# Side-chain swaps in a nanobody against a cyanobacterial REase AHJR-like protein

The starting design is a nanobody modelled against a largely helical patch of an REase AHJR-like domain-containing protein from Cyanobacteriota.

Starting nanobody: EVQLVESGGGLVQPGGSLRLSCAASGFTFSTSFMSWVRQAPGKGLEWVADIGGYTGYTYYVDSVKGRFTISRDNAKKSLYLQMNSLRAEDTAVYYCARTRHRRGGGPYIDHRGQGTLVTVSS

Target: MTAKLIHDTSVSKIAEKYRQAGYRVFVEPEPEDIPFDLGTYRPNLIAKRNEAEGYIIEFNGSGRQTSIERLREIAEIVSQHTGWRFLLITEEDALLKDNSPEVNLLSWQQIFSIKSQSERLISLGENEGAFLLLWVIIEALLRRRAEDVSIPIERFPTVSLIKHMYSQGEFSIEEYDRAMLLKSLRNRFIHGFQTPEINESVSELLALVNELISLWAPQASGS

A model of the two together, with the target as the first chain:
């Protein structure tokens, strides 16, 4: 299967998803279909809800890699235009079929319960167990944020969520880099490889969890 | 305490090459974002290049793209800038910096070294 075929199939699948959701979709848009000046960047797909709102969509995958530098540039341009969002989708994830979407996301109450469990493990020096629970919370926070802001990626793989949070300005480039590192440590550990870096990373992961809860959790009076 | 010590500056002819080095200590180097910034005579600081800790993030100012390469060696706690095809306008004091990034914002300097002078002159 060629990189071009993977790309074209991924774009077509996402285009149909947005059409079914009521968007006007432009695949490989002509200059007149682009809603504002994007400099030299030409998006793979634009999904317009109307002329003032929509998504600028970049596909990144096996045949094409968009650098973090380019993502930052695109995100800065799009952020200057109210109603528009930049969305990054991996080509491989666009092709995945996931029948587990029927399972509910963790609730805020469950997130807080798991956080308390992780803090008890830290106090006992059980850093590996605490790290795994804290990573569960990171994944839950990412998915809840996507759902809460009505971005239709809450059931996508975690890498896609992390990239998306950076592109939307929810993560700094440092937070993006840190999340990707911590994910790699978690993956190494759950596959049975030695991961001594976990002991040094638990406090950093807890700090990230606390910060995201502070930013994203609902206000007490409203829930 | 954070220490950043640059080396490798000097006098070079236009079209020449230099490699700058920075030895880092006093912080977790492997997870830190690092930059090269420069200050030409009578000018303010200009961001030259950035490098991230894990994902291989890099940034270059347009005037140096294709000519300069930022790199790091986490085992040696060292940052490098390979400068090729040097031009007179590259003349500056070059600083190694540990940088931070705001959400949705650009970088800012947390700490920087003493600098190393690069002079490009015939």
């Amino acid at each position: 299967m060629t990189a071009k075929l993977i790309h074209d199939t991924s774009v077509s699948k996402i285009a149909e998803k947005y059409r079914q959701a009521g968007y006007r979709v432009f695949v490989e848009p002509e200059p007149e279909d682009i809603p504002f000046d994007l400099g030299t960047y030409r998006p793979n797909l634009i999904a317009k809800r109307n002329e003032a709102e929509g998504y600028i969509i970049e596909f990144n995958g096996s045949g094409r890699q968009t650098s973090i530098e380019r993502l930052r540039e695109i995100a800065e341009i799009v952020s200057q235009h109210t109603g528009w969002r930049f969305l990054l989708i991996t080509e491989e994830d666009a092709l995945l079929k996931d029948n587990s979407p029927e399972v509910n996301l963790l609730s805020w109450q469950q997130i807080f319960s798991i956080k308390s469990q992780s803090e008890r493990l830290i106090s006992l020096g059980e850093n590996e167990g605490a790290f795994l629970l804290l990573w569960v919370i990171i994944e839950a926070l990412l998915r809840r944020r996507a759902e809460d802001v009505s971005i239709p990626i809450e059931r996508f793989p975690t890498v896609s969520l992390i990239k998306h949070m950076y592109s939307q300005g929810e993560f700094s480039i440092e937070e993006y880099d840190r999340a990707m590192l911590l994910k790699s440590l978690r993956n190494r550990f759950i596959h049975g490889f030695q991961t001594p870096e976990i002991n040094e990373s638990v406090s950093e992961l807890l700090a990230l969890v606390n910060e995201l809860i502070s930013l994203w959790a609902p206000q007490a009076s409203g829930s | 305490e954070v220490q950043l010590v640059e080396s490798g500056g000097g006098l070079v002819q236009p079209g020449g090459s230099l490699r700058l080095s920075c030895a880092a200590s006093g912080f977790t180097f492997s997870t830190s974002f690092m930059s090269w910034v420069r200050q030409a005579p009578g000018k303010g600081l200009e961001w030259v290049a950035d490098i991230g800790g894990y994902t291989g993030y890099t940034y270059y100012v347009d005037s140096v793209k294709g000519r300069f390469t930022i790199s790091r060696d986490n085992a040696k706690k060292s940052l490098y800038l390979q400068m090729n095809s040097l031009r007179a306008e590259d003349t500056a004091v070059y600083y190694c910096a540990r940088t931070r990034h705001r959400r949705g914002g650009g970088p800012y300097i947390d700490h920087r070294g003493q600098g190393t002078l690069v002079t490009v002159s015939s």

Every structure and binding outcome here is computed, not measured. Numbering runs sequentially along each chain and follows no antibody scheme.

In CDR1, binder F33 rests on target I173, E174 and D177. In CDR2, binder Y54 and T55 hydrogen-bond to target D177. CDR3 brings positive charge: binder R100 forms a salt bridge with target E174, and binder R103 pairs with target E175 and E211. Each variant is made from, and compared with, the best design so far, called the parent sequence.

## F to H at position 33 and Y to A at position 57

What happens when aromatic residues in CDR1 and CDR2 change together? The pair is predicted to destabilize the complex severely. In the parent sequence, both rings touch target I173, and binder Y57 also reaches target I68 and E69. The variant cannot be placed reliably. Lost aromatic packing is a plausible cause, but neither swap can be blamed alone.

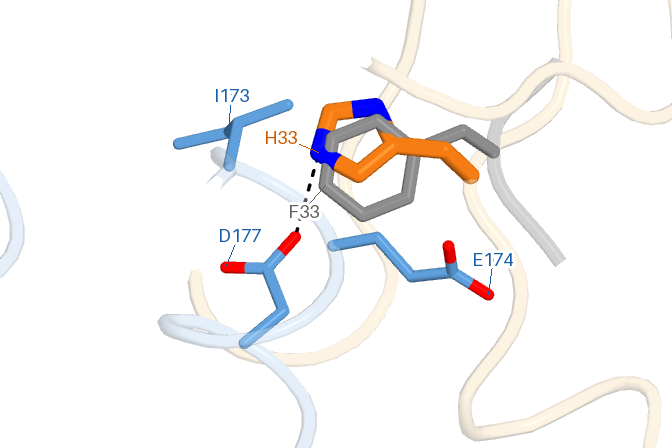
F to H at binder position 33, with the old side chain gray, the new one orange, and target I173, E174 and D177 blue. These views use one predicted model apiece and draw its polar contacts as dashes; the text goes by what most predictions agree on, which may be fewer bonds.

## Y to T at position 54

Can a smaller hydroxyl-bearing residue serve here in CDR2? The calculation disfavors it. Binder Y54 lies against target M180, L181 and S184 and hydrogen-bonds to the serine. Threonine probably cannot cover that partly hydrophobic surface, though the variant's pose is too uncertain to tell.

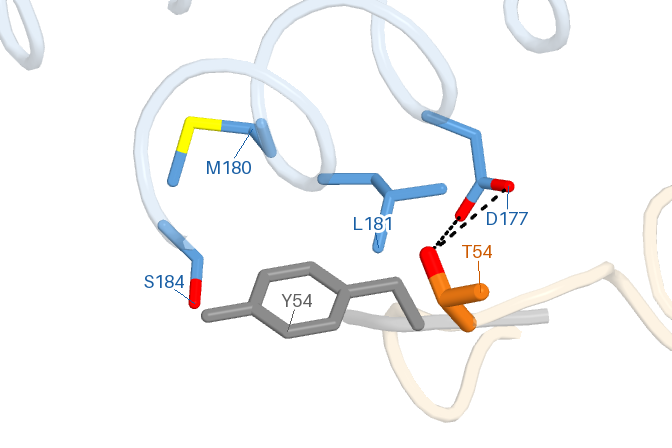
Y to T at binder position 54, with target D177, M180, L181 and S184.

## R to S at position 100

How does a small, neutral residue fare here in CDR3? It is predicted to impair binding. Serine only grazes target E174, and the arginine's salt bridge is gone. CDR2 also loses some packing on target Y176 and M180. The charge pair may help seat the wider interface.

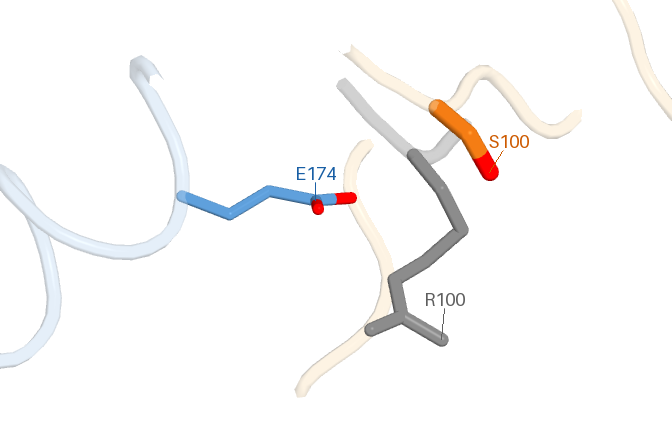
R to S at binder position 100, with target E174.

## T to Y at position 55

What does another ring do in CDR2? The modelled interface deteriorates. Tyrosine keeps the backbone hydrogen bond to target D177 but loses threonine's side-chain bond and packing there, while binder Y54 loses its bond to target S184. A short side chain seems better placed to offer the aspartate a hydroxyl.

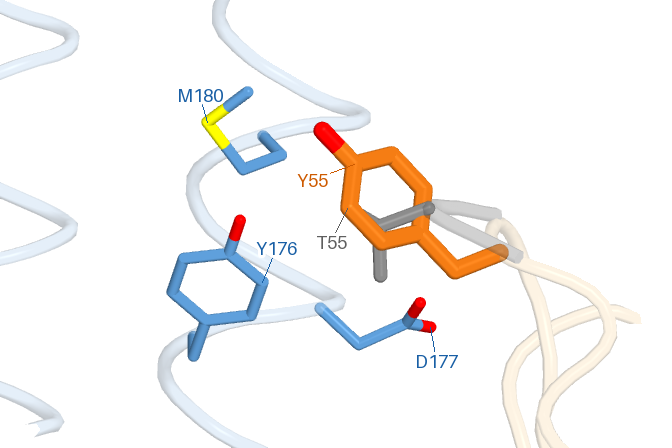
T to Y at binder position 55, with target Y176, D177 and M180.

## T to V at position 31

What if a CDR1 hydroxyl becomes a methyl group? The swap is predicted to destabilize the complex. Threonine only brushes target L181, whereas valine packs against L181 and E204. The nanobody shifts, however, gaining polar contacts with target E200 and E204 but losing the bond to S184 and some packing on M180 and E174. Those losses may outweigh the gains.

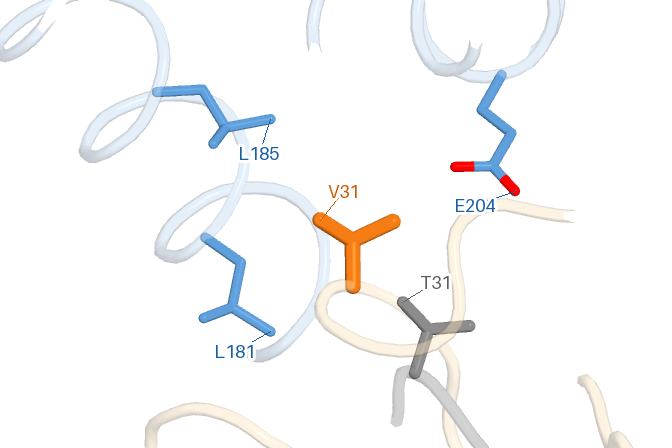
T to V at binder position 31, with target L181, L185 and E204.

## Y to D at position 59 and G to E at position 104

How do acidic residues in CDR2 and CDR3 fare? Together they are disfavored by the calculation. Binder G104 skims target G169, and neither Y59 nor the new residues touch the target steadily. Binder R100 gains a salt bridge to target E204, but contacts with target I173, E174 and S184 thin out. Negative charge may suit this acidic surface poorly, although the swaps are not separated.

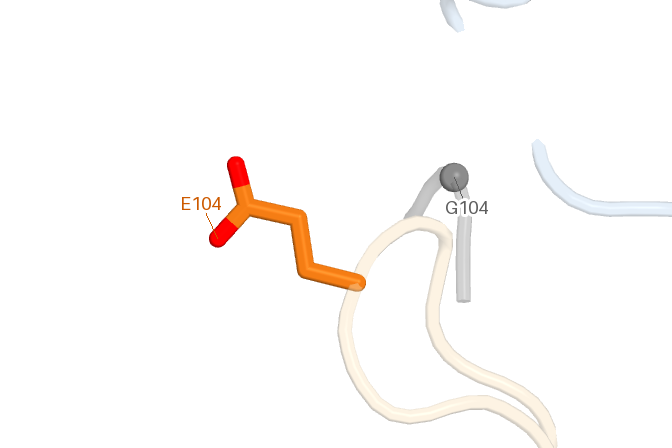
G to E at binder position 104, with the old binder laid onto the new pose and no target residue near enough to draw.

## Y to T at position 59

And if this CDR2 tyrosine alone becomes threonine? The modelled interface deteriorates sharply, leaving no dependable pose. Binder Y59 has no steady contact with the target, so contacts do not explain the result.

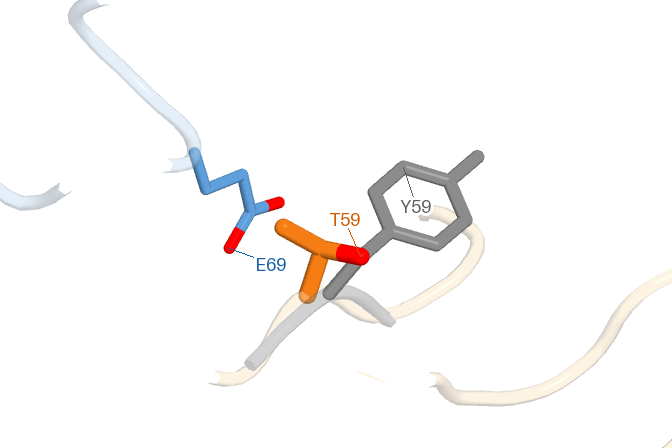
Y to T at binder position 59, laid onto the earlier design's pose, with target E69.

## F to Y at position 33

What does adding a hydroxyl to this CDR1 ring do? It is predicted to impair binding. Phenylalanine fits against target I173, E174 and D177, while the variant's placement is uncertain. The site may have little tolerance for a more polar ring, which would also fit the earlier variant containing histidine.

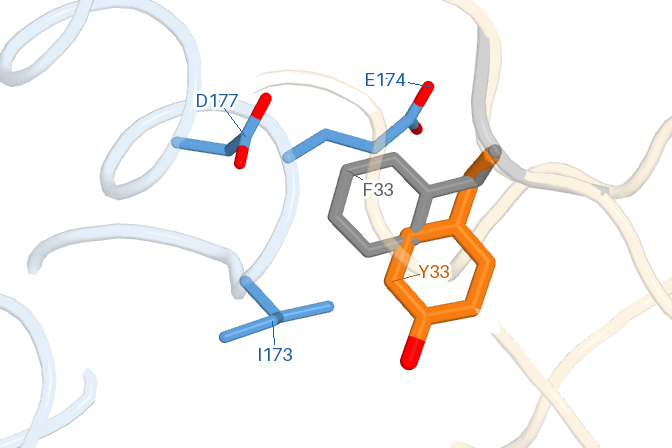
F to Y at binder position 33, laid onto the earlier design's pose, with target I173, E174 and D177.

## G to I at position 53

What follows when a CDR2 glycine gains a branched side chain? The swap is predicted to stabilize the complex, and this variant becomes the parent sequence. Glycine scarcely meets target D177. Isoleucine bonds to it through the backbone and packs against target D177, R178 and L181, apparently filling unused space. Binder T31 gains a backbone hydrogen bond to target R178, although the bond to target S184 is lost.

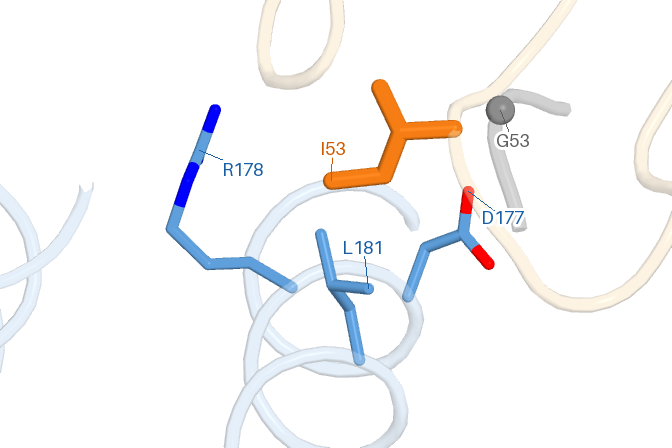
G to I at binder position 53, with target D177, R178 and L181.

## T to H at position 31

How does a polar ring fare here in CDR1? The modelled interface improves, and H31 joins I53 in the parent sequence. Histidine keeps the backbone bond to target R178 and trades threonine's hydrogen bond to E204 for bonds to R178 and S201. It packs against all of these, plus target L181 and L182, while binder S30 gains a bond to target E200. Combining broad packing with hydrogen bonding may be what sets it apart from valine.

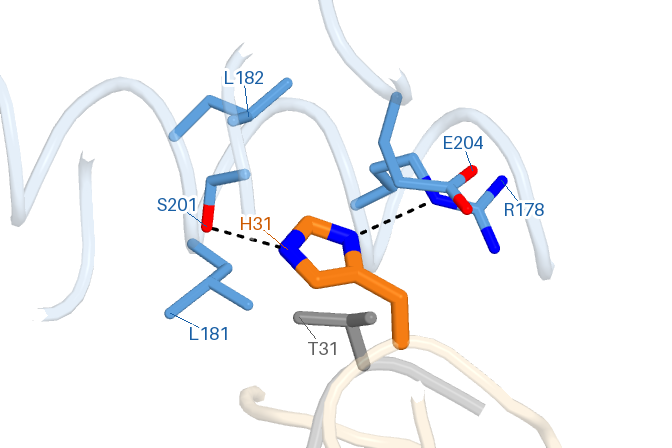
T to H at binder position 31, with target R178, L181, L182, S201 and E204.

## R to K at position 100

Can one basic residue replace another in CDR3? Predicted binding is essentially unchanged, and the parent sequence keeps arginine. Lysine loses the packing on target E174 but preserves the salt bridge. Set beside the serine result, this suggests that charge matters most here.

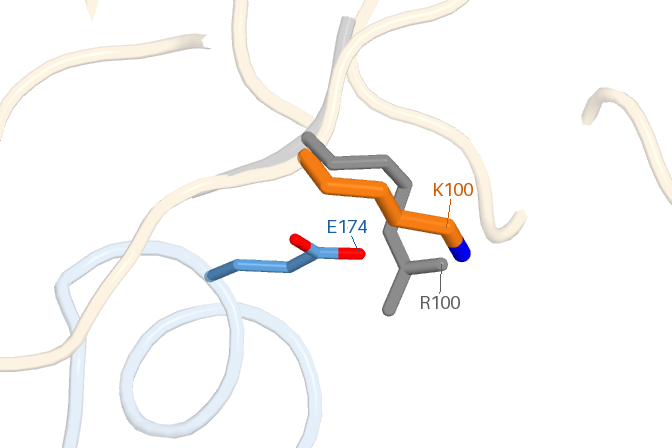
R to K at binder position 100, with target E174.

## H to D at position 31

What if the CDR1 histidine becomes an acid? The calculation strongly disfavors this. Aspartate retains the backbone bond to target R178 but loses the ring's contacts and puts negative charge near target E204. The nanobody shifts, shedding contacts with target E200, L181 and Y176. Repulsion and lost packing probably both contribute.

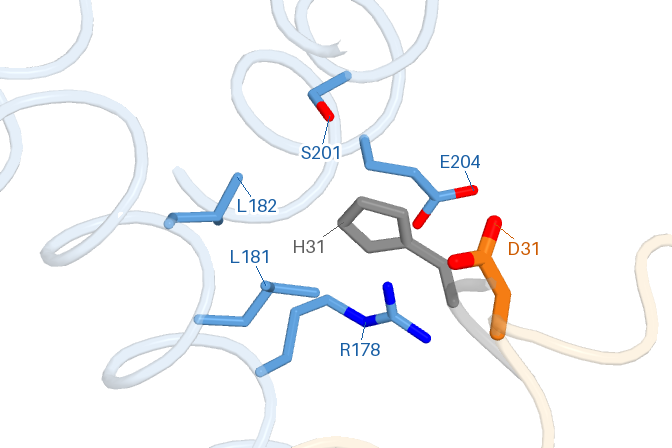
H to D at binder position 31, with target R178, L181, L182, S201 and E204.

## R to H at position 102 and R to Q at position 103

What comes of replacing adjacent CDR3 arginines? The variant is predicted to impair binding greatly and has no trustworthy pose. Binder R102 hardly touches target S172, whereas binder R103 bonds to the backbone of target E170 and forms salt bridges with E175 and E211. Neutral glutamine cannot form those bridges, a likely explanation, but neither swap is tested alone.

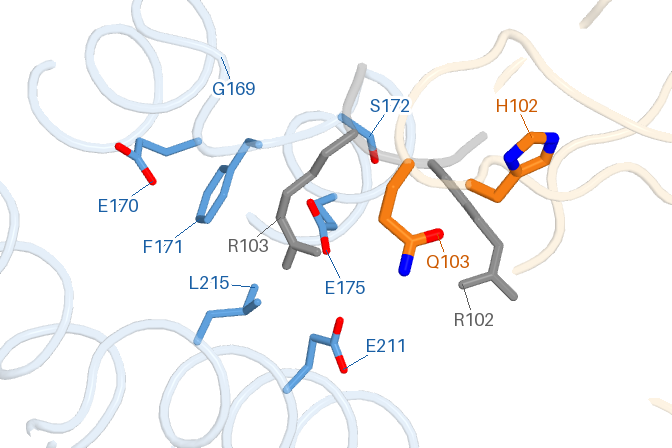
R to H at binder position 102 and R to Q at position 103, laid onto the earlier design's pose, with target residues including E170, S172, E175 and E211.

## H to R at position 101

What does an extra CDR3 arginine do? It is predicted to destabilize the complex. Histidine packs against target I173 and makes backbone bonds to S172 and E174, while arginine engages only E174. In CDR1, binder S30 and H31 also lose some contacts, though H31 gains a bond to target E204. No salt bridge forms, so positive charge alone seems insufficient.

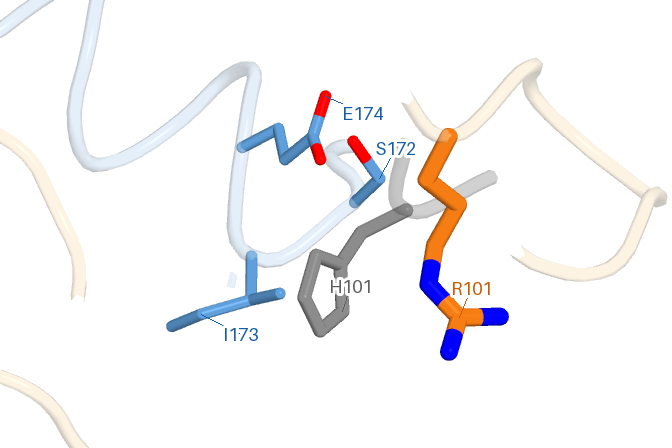
H to R at binder position 101, with target S172, I173 and E174.

## H to Y at position 101 and G to W at position 104

How does CDR3 respond to two large aromatic residues? The calculation favors the pair, and both enter the parent sequence. Tyrosine packs against target I173 and E174, keeping the backbone bond to E174 but not to S172. Where glycine only grazes target R72, tryptophan rests on target G169. Binder R103 gains a backbone bond to target R72 and loses packing on L215. Broader surface coverage may explain the gain, but neither swap can take sole credit.

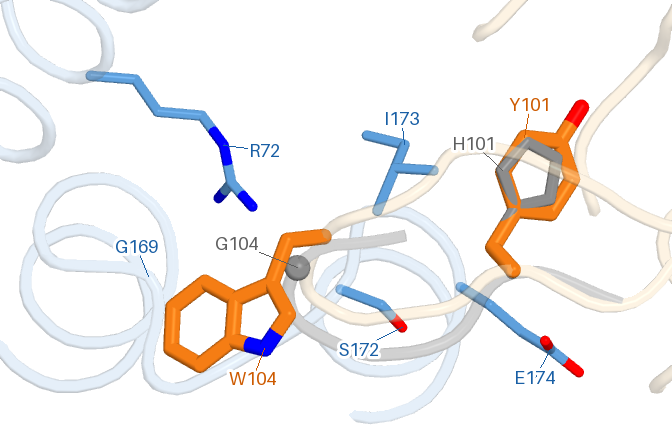
H to Y at binder position 101 and G to W at position 104, with target R72, G169, S172, I173 and E174.

## I to Q at position 53

What if the CDR2 isoleucine becomes a polar amide? The modelled interface deteriorates greatly, so isoleucine stays. Glutamine holds on to target D177 but loses the packing on R178 and L181. Binder H31 also stops packing on target R178, while binder T28 gains a bond to target E204. Together with glycine, this suggests that the site favors hydrophobic bulk.

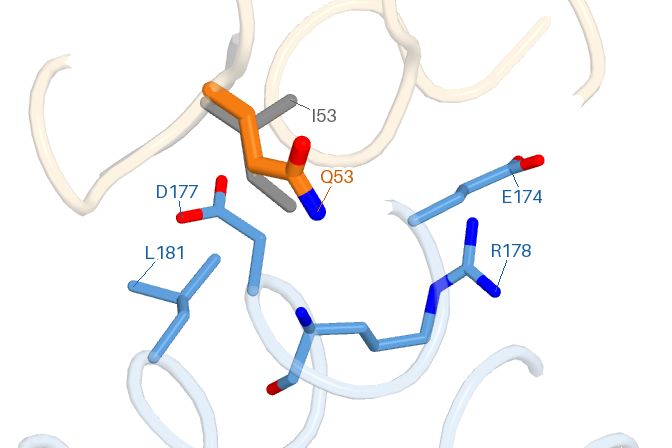
I to Q at binder position 53, with target E174, D177, R178 and L181.

## What this target wants from a binder

The best design carries T to H at position 31, G to I at position 53, H to Y at position 101 and G to W at position 104. The calculation favors it far above the start and models its interface with confidence.

Final nanobody: EVQLVESGGGLVQPGGSLRLSCAASGFTFSHSFMSWVRQAPGKGLEWVADIGIYTGYTYYVDSVKGRFTISRDNAKKSLYLQMNSLRAEDTAVYYCARTRYRRWGGPYIDHRGQGTLVTVSS

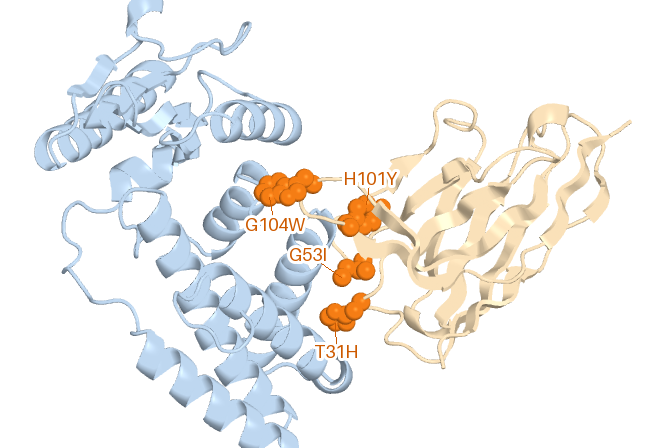
The final complex, with the target pale blue, the binder pale orange and side chains that differ from the start as orange spheres.

The predictions favor a binder that covers the helical surface around target D177, R178 and L181. On the binder, that means a hydrogen-bonding ring at 31, a branched hydrophobic residue at 53, tyrosine at 54 and a short hydroxyl-bearing side chain at 55. They also favor binder F33 against target I173, the aromatic pair at binder 101 and 104, and positive charge where it can pair: arginine or lysine at 100 for target E174, and probably arginine at 103 for target E175 and E211.

The predictions disfavor aspartate or valine at binder position 31, a more polar ring at 33, glutamine at 53, a bulky ring at 55 and arginine at 101. They also favor keeping binder Y59, even though it makes no steady contact with the target.